# Side-chain changes in a minibinder against a DUF86 domain-containing protein

The target is a DUF86 domain-containing protein from Gammaproteobacteria.

Target sequence: MVEDVVRNKIRSLMRSLERVRTKIPASADALANDVDLQDIVVINLERAVQQAVDIATYVIADHGLRAPSGMADGFRILSEQGWISDATASSMRAATGFRNIAVHEYDKLNWQIVYAIGTVHLDDFRRYVAELNESSAIRL

Starting binder sequence: MSSEELEEEMVEYLKERYPRAAPEDVEDFVAWLIKLAGRNPRFKRMLIEVLEKSDPRLAELLRNS

Predicted structure:
Amino acid sequence: MVEDVVRNKIRSLMRSLERVRTKIPASADALANDVDLQDIVVINLERAVQQAVDIATYVIADHGLRAPSGMADGFRILSEQGWISDATASSMRAATGFRNIAVHEYDKLNWQIVYAIGTVHLDDFRRYVAELNESSAIRL
Amino acid sequence: MSSEELEEEMVEYLKERYPRAAPEDVEDFVAWLIKLAGRNPRFKRMLIEVLEKSDPRLAELLRNS
């Protein structure tokens, strides 16, 4: 069922966020000097973004709406439907921007910015899930 | 200097740093950083503090936003 697919993706998203939270070290310098932590944090942030995009894609397709023109467009479509707020859509678009930078420029990432994202930005993912759950977009 | 001028300067700086990234991805990322910094003073201070040594140019741009 579409509900089960979305719930599984939400579970995977939340698991990835928990990996980031538990693996973020005590300081930005500690992250910058530990390649293993860098890899774990970035892959799980990337996975969280991908799951959020996949959730949007499933919901959009389930409702027969236009196909998104890219990762960020899915969040705009959800916002147009009133299923997530404009602020949440903006935050999720920013997350796709970071993920796309990380894919192409991993060797040049600023690990201090990654540290800051890993400590604060995770709430935006939780807000996204909460807003979708409160909307009519996900049928019981 | 206006917040729009600072945003444009940050975008141009980060496009030079991330030449393989699509320009719109850099633009979205910068817009997000400025909005988050504006609504969350603790995040702004933390980001400036962690950037002081590794990217002092970006720290200065954020401080002026």
């Amino acid at each position: 069922m579409v509900e089960d697919v979305v719930r599984n993706k939400i579970r995977s998203l939340m698991r990835s966020l928990e990996r980031v939270r538990t693996k973020i070290p005590a300081s930005a310098d500690a992250l910058a000097n530990d390649v293993d932590l860098q890899d774990i944090v970035v892959i799980n942030l990337e996975r969280a973004v991908q799951q959020a995009v996949d959730i949007a894609t499933y919901v959009i397709a389930d409702h027969g709406l236009r196909a998104p023109s890219g990762m960020a467009d899915g969040f705009r479509i959800l916002s147009e439907q009133g299923w997530i707020s404009d602020a949440t859509a903006s935050s999720m678009r920013a997350a796709t921007g970071f993920r796309n930078i990380a894919v192409h420029e991993y060797d040049k990432l600023n690990w201090q910015i990654v540290y800051a994202i890993g400590t604060v930005h995770l709430d935006d993912f939780r807000r996204y899930v909460a807003e979708l759950n409160e909307s009519s977009a996900i049928r019981l | 200097m206006s917040s729009e001028e600072l945003e444009e300067e940050m975008v141009e700086y980060l496009k030079e740093r991330y030449p393989r990234a699509a320009p719109e991805d850099v633009e979205d990322f910068v817009a997000w950083l400025i909005k988050l910094a504006g609504r969350n003073p603790r995040f702004k201070r933390m980001l400036i503090e962690v950037l002081e040594k590794s990217d002092p140019r970006l720290a200065e741009l954020l401080r002026n936003s």

All structures and binding effects described here are computed, not measured.

## The binder's C-terminal region

The mutant p.Asp55Thr + p.Leu58Met is predicted to bind about as well as the starting design. Binder Asp55, in a loop, and Leu58, in helix 4, only graze target Asn110 and Ile113, respectively, and neither replacement holds a steady contact. Both positions appear peripheral, and the starting design remains the parent sequence, on which further changes are made.

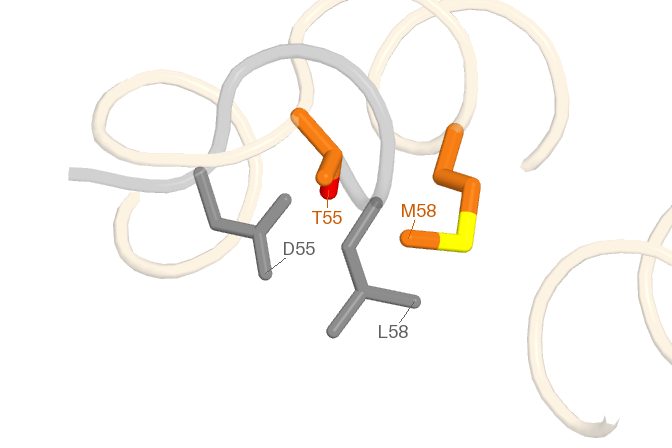
Close-up of p.Asp55Thr + p.Leu58Met with the old binder laid onto the new pose, old side chains gray and new ones orange; target residues, blue in other close-ups, are too distant to be drawn. Each close-up shows one of several predicted models, with close polar atoms joined by dashes; the text goes by what most predictions agree on, which may be fewer bonds.

In helix 3, p.Leu51Tyr is favored by the calculation and enters the parent sequence. Leucine rests against target Ile113, whereas tyrosine hardly reaches it, so local packing does not explain the gain. The benefit may be indirect: binder Arg17 now packs against target Lys108 and hydrogen-bonds to its backbone, while binder Arg20 bonds to the backbone of target His104.

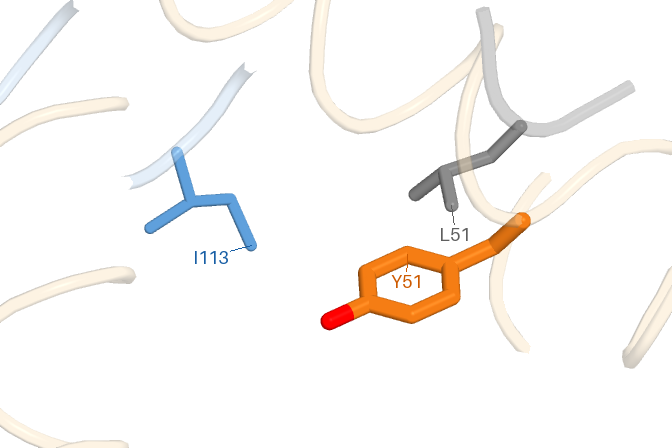
The change p.Leu51Tyr beside target Ile113.

## Contacts along target His104 to Ala116

The calculation strongly disfavors p.Arg20Ser + p.Met46Gly. In the parent sequence, loop residue Arg20 forms salt bridges with target Glu105 and Asp107, and Met46 in helix 3 lies against target Gln112 and Ile113. The mutant cannot be placed reliably on the target. Lost charge pairing, lost packing and a helix loosened by glycine could all contribute.

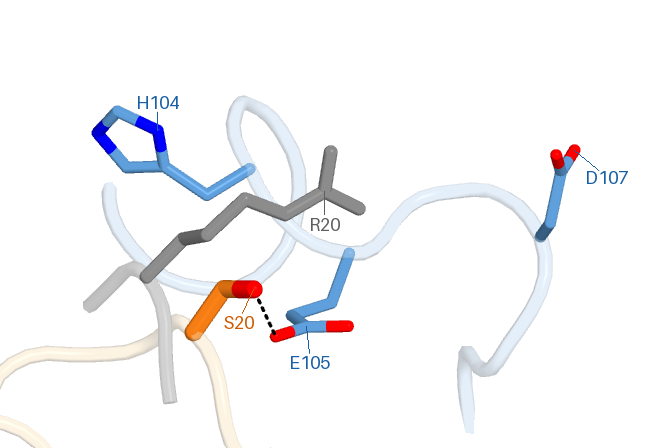
The change p.Arg20Ser with target His104, Glu105 and Asp107.

Made alone, p.Met46Gln is predicted to impair binding. Methionine's packing against target Gln112 and Ile113 gives way to a glancing contact with Ala116, and binder Arg17 stops packing against target Lys108. In this background, the more polar glutamine seems to cover the patch less well.

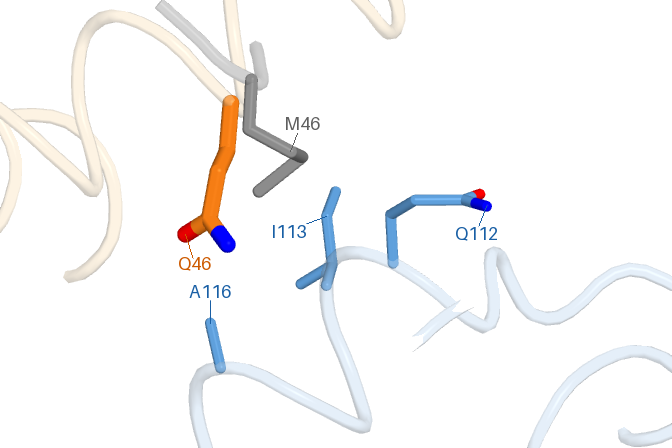
The change p.Met46Gln with target Gln112, Ile113 and Ala116.

The helix 1 change p.Arg17Gln is computed to be roughly neutral and is not kept. Arginine's packing and hydrogen bond to target Lys108 are replaced by a bond from the binder's backbone to the same residue. Binder Arg20 also loses its hydrogen bond to target His104 and its salt bridge with Glu105, suggesting some latitude in this polar network.

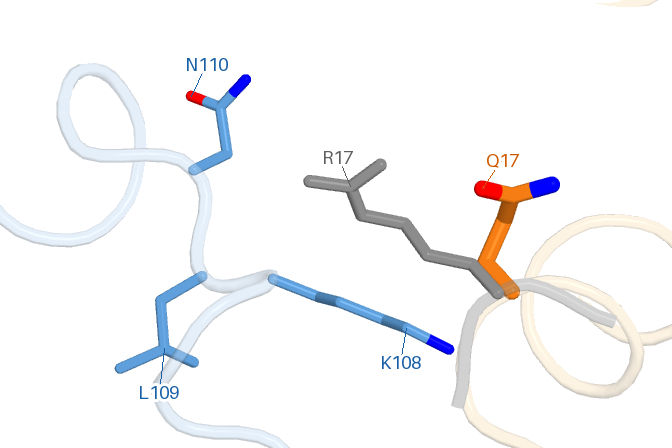
The change p.Arg17Gln with target Lys108, Leu109 and Asn110.

## Binder helix 2 and the preceding loop

The mutant p.Trp32Gln + p.Met46Ile is computed to be unfavorable. Trp32 in helix 2 lies against target Ala94, Ile117 and His121; glutamine adds a hydrogen bond to His121 but no longer reaches Ile117. At binder position 46, isoleucine retains target Gln112 and loses Ile113. Reduced nonpolar contact at either site could account for the result.

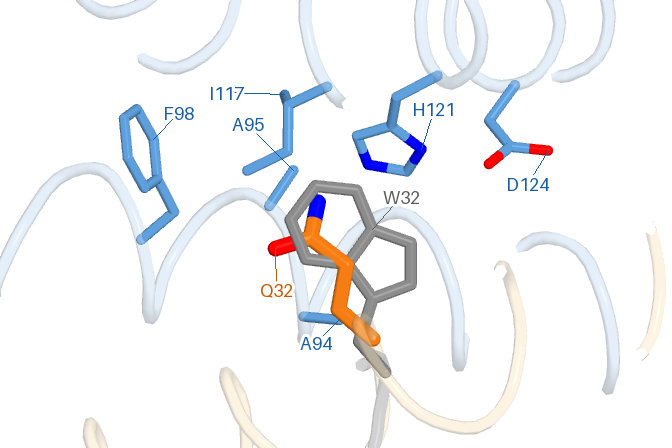
The change p.Trp32Gln with target Ala94, Phe98, Ile117 and His121.

Together, p.Lys35Met + p.Lys53Gln are predicted to improve binding greatly, and both are carried forward. Lys35 in helix 2 only brushes target Ala87 and Ser91, whereas methionine settles against Ser90, Ser91 and Ala94. Binder position 53, in helix 3, has no lasting contact before or after. An uncharged, flexible side chain plausibly suits these small target residues, although the pairing prevents crediting Met35 alone.

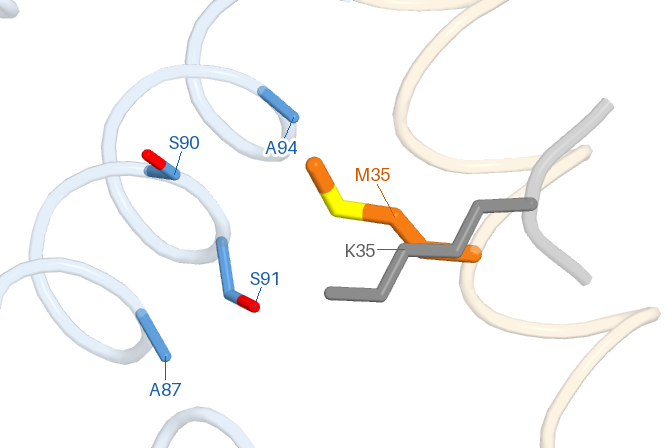
The change p.Lys35Met with target Ala87, Ser90, Ser91 and Ala94.

The pair p.Arg17Met + p.Arg39His is strongly disfavored by the calculation. Binder Met17 lacks arginine's hydrogen bond to the backbone of target Lys108, and His39 in helix 2 gives up the salt bridge with target Asp124. The salt bridges of binder Arg20 also disappear. Since glutamine is tolerated at position 17 in an earlier background, the shorter, mostly neutral His39 is a plausible but unproven cause.

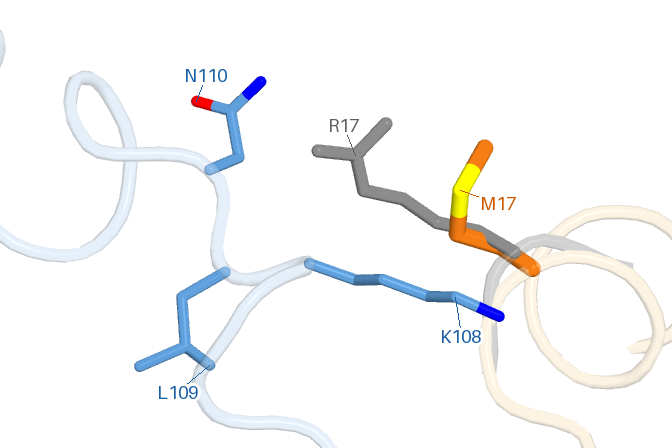
The change p.Arg17Met with target Lys108, Leu109 and Asn110.

For p.Tyr18Ile + p.Arg39Gln, the prediction is severely impaired binding, with no dependable pose. The binder's loop residue Tyr18 had lain against target Ile101, Glu105 and Lys108 and hydrogen-bonded to the Lys108 backbone. Isoleucine has neither ring nor hydroxyl, and Gln39 lacks the charge to pair with target Asp124, so either loss may matter.

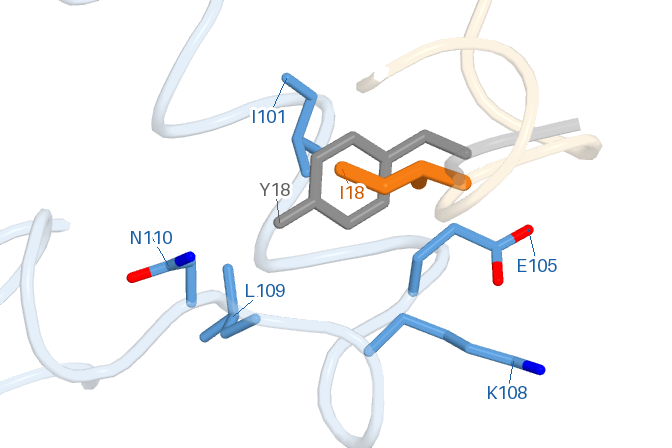
The change p.Tyr18Ile with target Ile101, Glu105 and Lys108.

The calculation favors p.Asp28Leu + p.Met46Gln, which becomes the parent sequence. In helix 2, Leu28 forfeits aspartate's salt bridge with target Arg93 but stays against Ala94, and binder Trp32 gains contact with target Leu122. Binder Met46 by now lies against target Tyr115 and Ala116, of which glutamine keeps only Ala116. Because p.Met46Gln alone is unfavorable earlier, nonpolar Leu28 may supply the gain, but the altered surroundings of position 46 leave this uncertain.

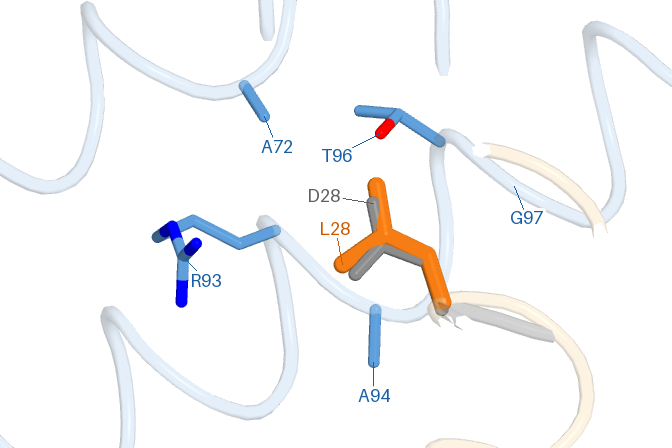
The change p.Asp28Leu with target Ala72, Arg93, Ala94 and Gly97.

## The target surface around Ala94, Phe98 and Ile117

The mutant p.Phe29Arg + p.Leu47His is computed to be highly unfavorable, and no convincing complex emerges. In the parent sequence, Phe29 in helix 2 contacts target Gly97, Phe98, Ile101 and Ile117, while Leu47 in helix 3 meets target Ile113. Burying charged or polar groups on this nonpolar surface is probably costly.

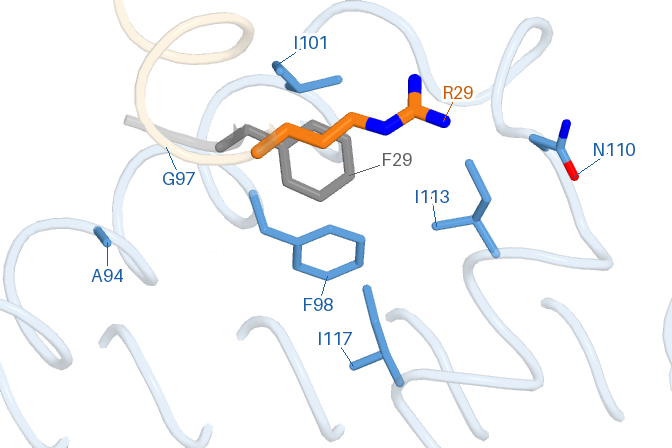
The change p.Phe29Arg, with the mutant laid onto the earlier design's pose, near target Gly97, Phe98, Ile101 and Ile117.

On its own, p.Trp32Thr is predicted to impair binding sharply. The tryptophan spans target Ala94, Ala95, Phe98, Ile117 and Leu122 and hydrogen-bonds to Asp124. With threonine the binder's placement becomes uncertain, presumably because so small a side chain cannot fill the space left by the indole ring.

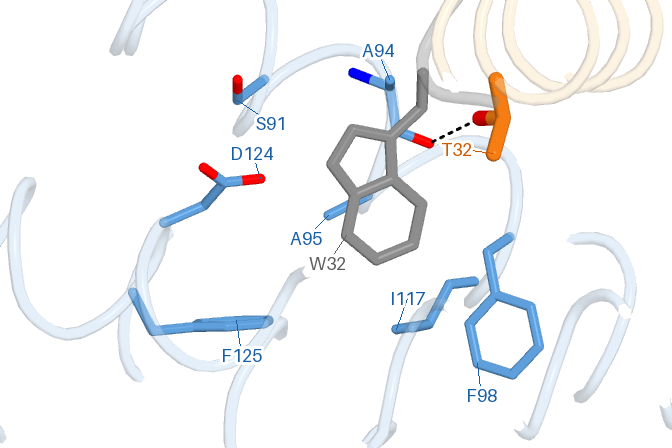
The change p.Trp32Thr with target Ala94, Ala95, Phe98, Ile117 and Asp124.

The combination p.Leu28Pro + p.Arg39His is heavily disfavored by the calculation and yields no reliable pose. Binder Leu28 had covered target Ala94, and binder Arg39 had linked target Ser91 and Asp124 through a hydrogen bond and a salt bridge. Proline may distort helix 2, while histidine is unlikely to match arginine's reach and charge.

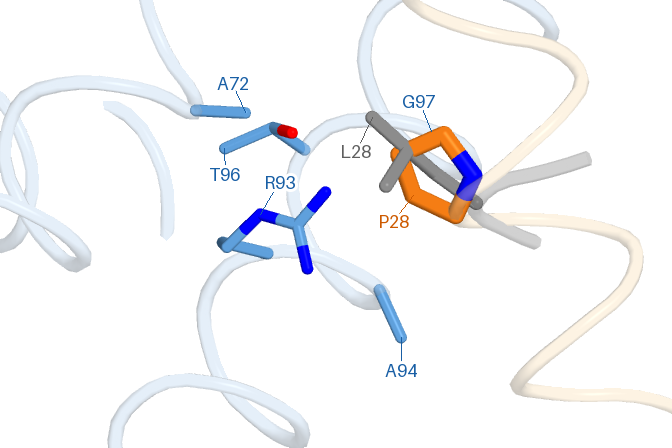
The change p.Leu28Pro with target Arg93, Ala94 and Gly97.

With p.Val26Leu + p.Phe29Asn, binding is predicted to be greatly impaired, and the bound arrangement is unresolved. Val26 in helix 2 only skims target Ile101, whereas binder Phe29 sits in the middle of the nonpolar patch. Exchanging its ring for a small amide is the likelier cause, though the changes are not separated.

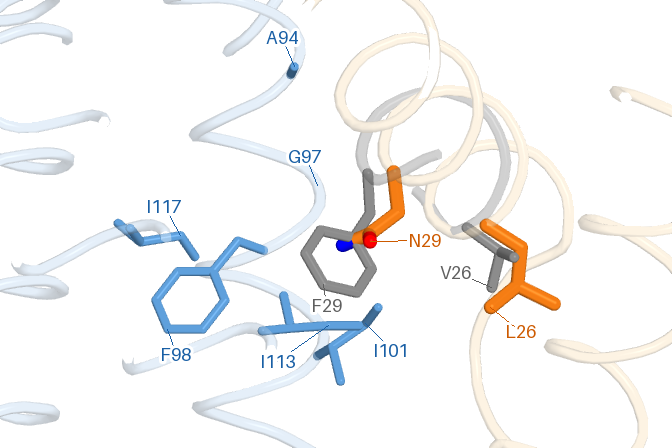
The changes p.Val26Leu + p.Phe29Asn with target Gly97, Phe98, Ile101 and Ile117.

In helix 3, p.Phe43Trp is computed to be very unfavorable. Phenylalanine fits against target Ala116 and Ile117, but the mutant finds no well-defined position. The larger ring system may be too bulky for this site.

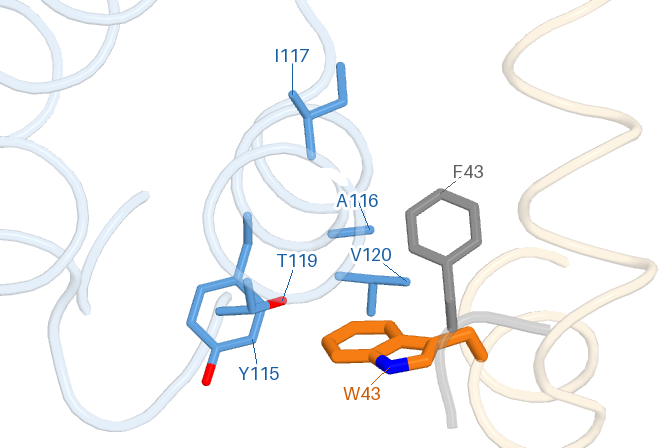
The change p.Phe43Trp with target Ala116, Ile117 and Val120.

The calculation strongly disfavors p.Trp32Tyr + p.Met35Lys. Tyrosine retains much of tryptophan's packing but loses target Leu122 and the hydrogen bond to Asp124. Lysine hydrogen-bonds to target Ser91 in place of methionine's packing across Ser90, Ser91 and Ala94. Both changes reduce surface coverage, which may explain the result.

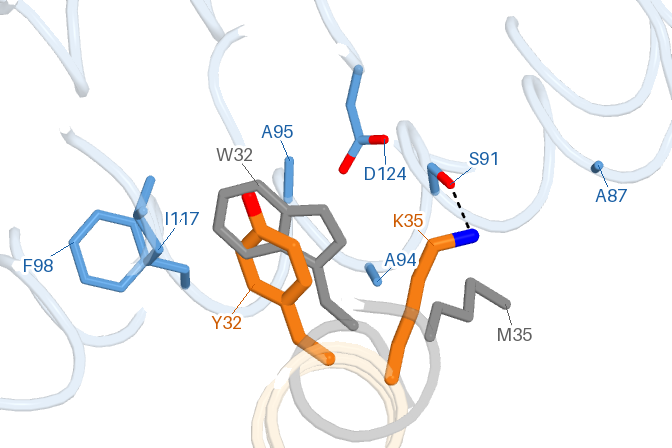
The changes p.Trp32Tyr + p.Met35Lys with target Ser91, Ala94, Phe98, Ile117 and Asp124.

The mutant p.Arg20Asn + p.Leu28Tyr leaves predicted binding essentially unchanged and is not adopted. Binder Asn20 keeps the backbone hydrogen bond and packing with target Glu105 but loses the salt bridges, along with a possible repulsion from target Lys108. Binder Tyr28 extends over target Ala72, Arg93 and Ala94 and hydrogen-bonds to Arg93. The changes may each be neutral or may offset one another.

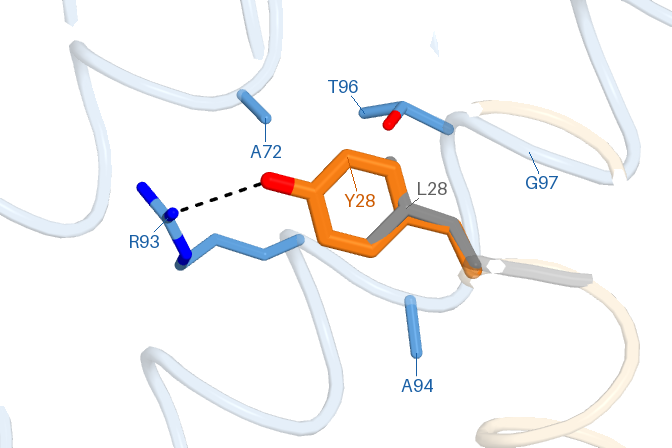
The change p.Leu28Tyr with target Ala72, Arg93 and Ala94.

The single change p.Phe29Val is predicted to impair binding severely. Valine still contacts target Gly97, Phe98 and Ile101 but falls short of Ile117. Binder Leu28 also leaves target Ala94, and binder Ala21 loses its backbone hydrogen bond to target Glu105. Nonpolar character alone appears insufficient here without the reach of the ring.

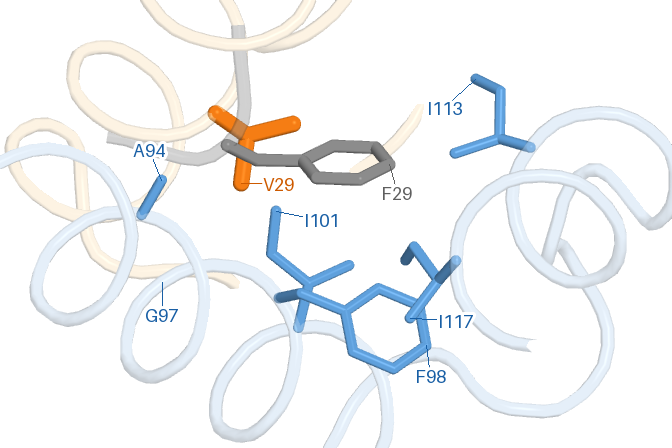
The change p.Phe29Val with target Gly97, Phe98, Ile101 and Ile117.

## The interface as a whole

The best design carries p.Asp28Leu + p.Lys35Met + p.Met46Gln + p.Leu51Tyr + p.Lys53Gln. It is strongly favored over the starting design by the calculation, and its interface is modelled with confidence.

Final binder sequence: MSSEELEEEMVEYLKERYPRAAPEDVELFVAWLIMLAGRNPRFKRQLIEVYEQSDPRLAELLRNS

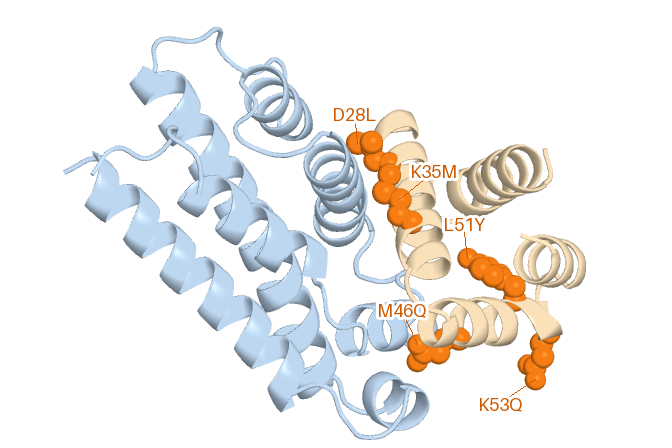
The whole final complex, with the target pale blue, the binder pale orange and side chains that differ from the start shown as orange spheres.

The predictions favor a binder that covers the target's nonpolar surface with well-fitted aromatic side chains: Phe29 reaching from target Gly97 and Ile101 to Ile117, Trp32 across target Ala94, Phe98 and Ile117, and Phe43 against target Ala116 and Ile117. Single changes support each of these choices. Paired changes suggest, less firmly, uncharged packing residues at binder positions 28 and 35 near target Ala94, leucine at 47 against target Ile113, arginine at 39 opposite target Asp124, and tyrosine at 18 beside target Ile101 and Lys108. Binder positions 55 and 58 appear more permissive.

The calculations argue against smaller side chains at binder positions 29 and 32 or a bulkier one at 43. They also suggest avoiding polar or charged groups on the nonpolar patch, loss of the positive charge at position 39, and proline or glycine in the contacting helices.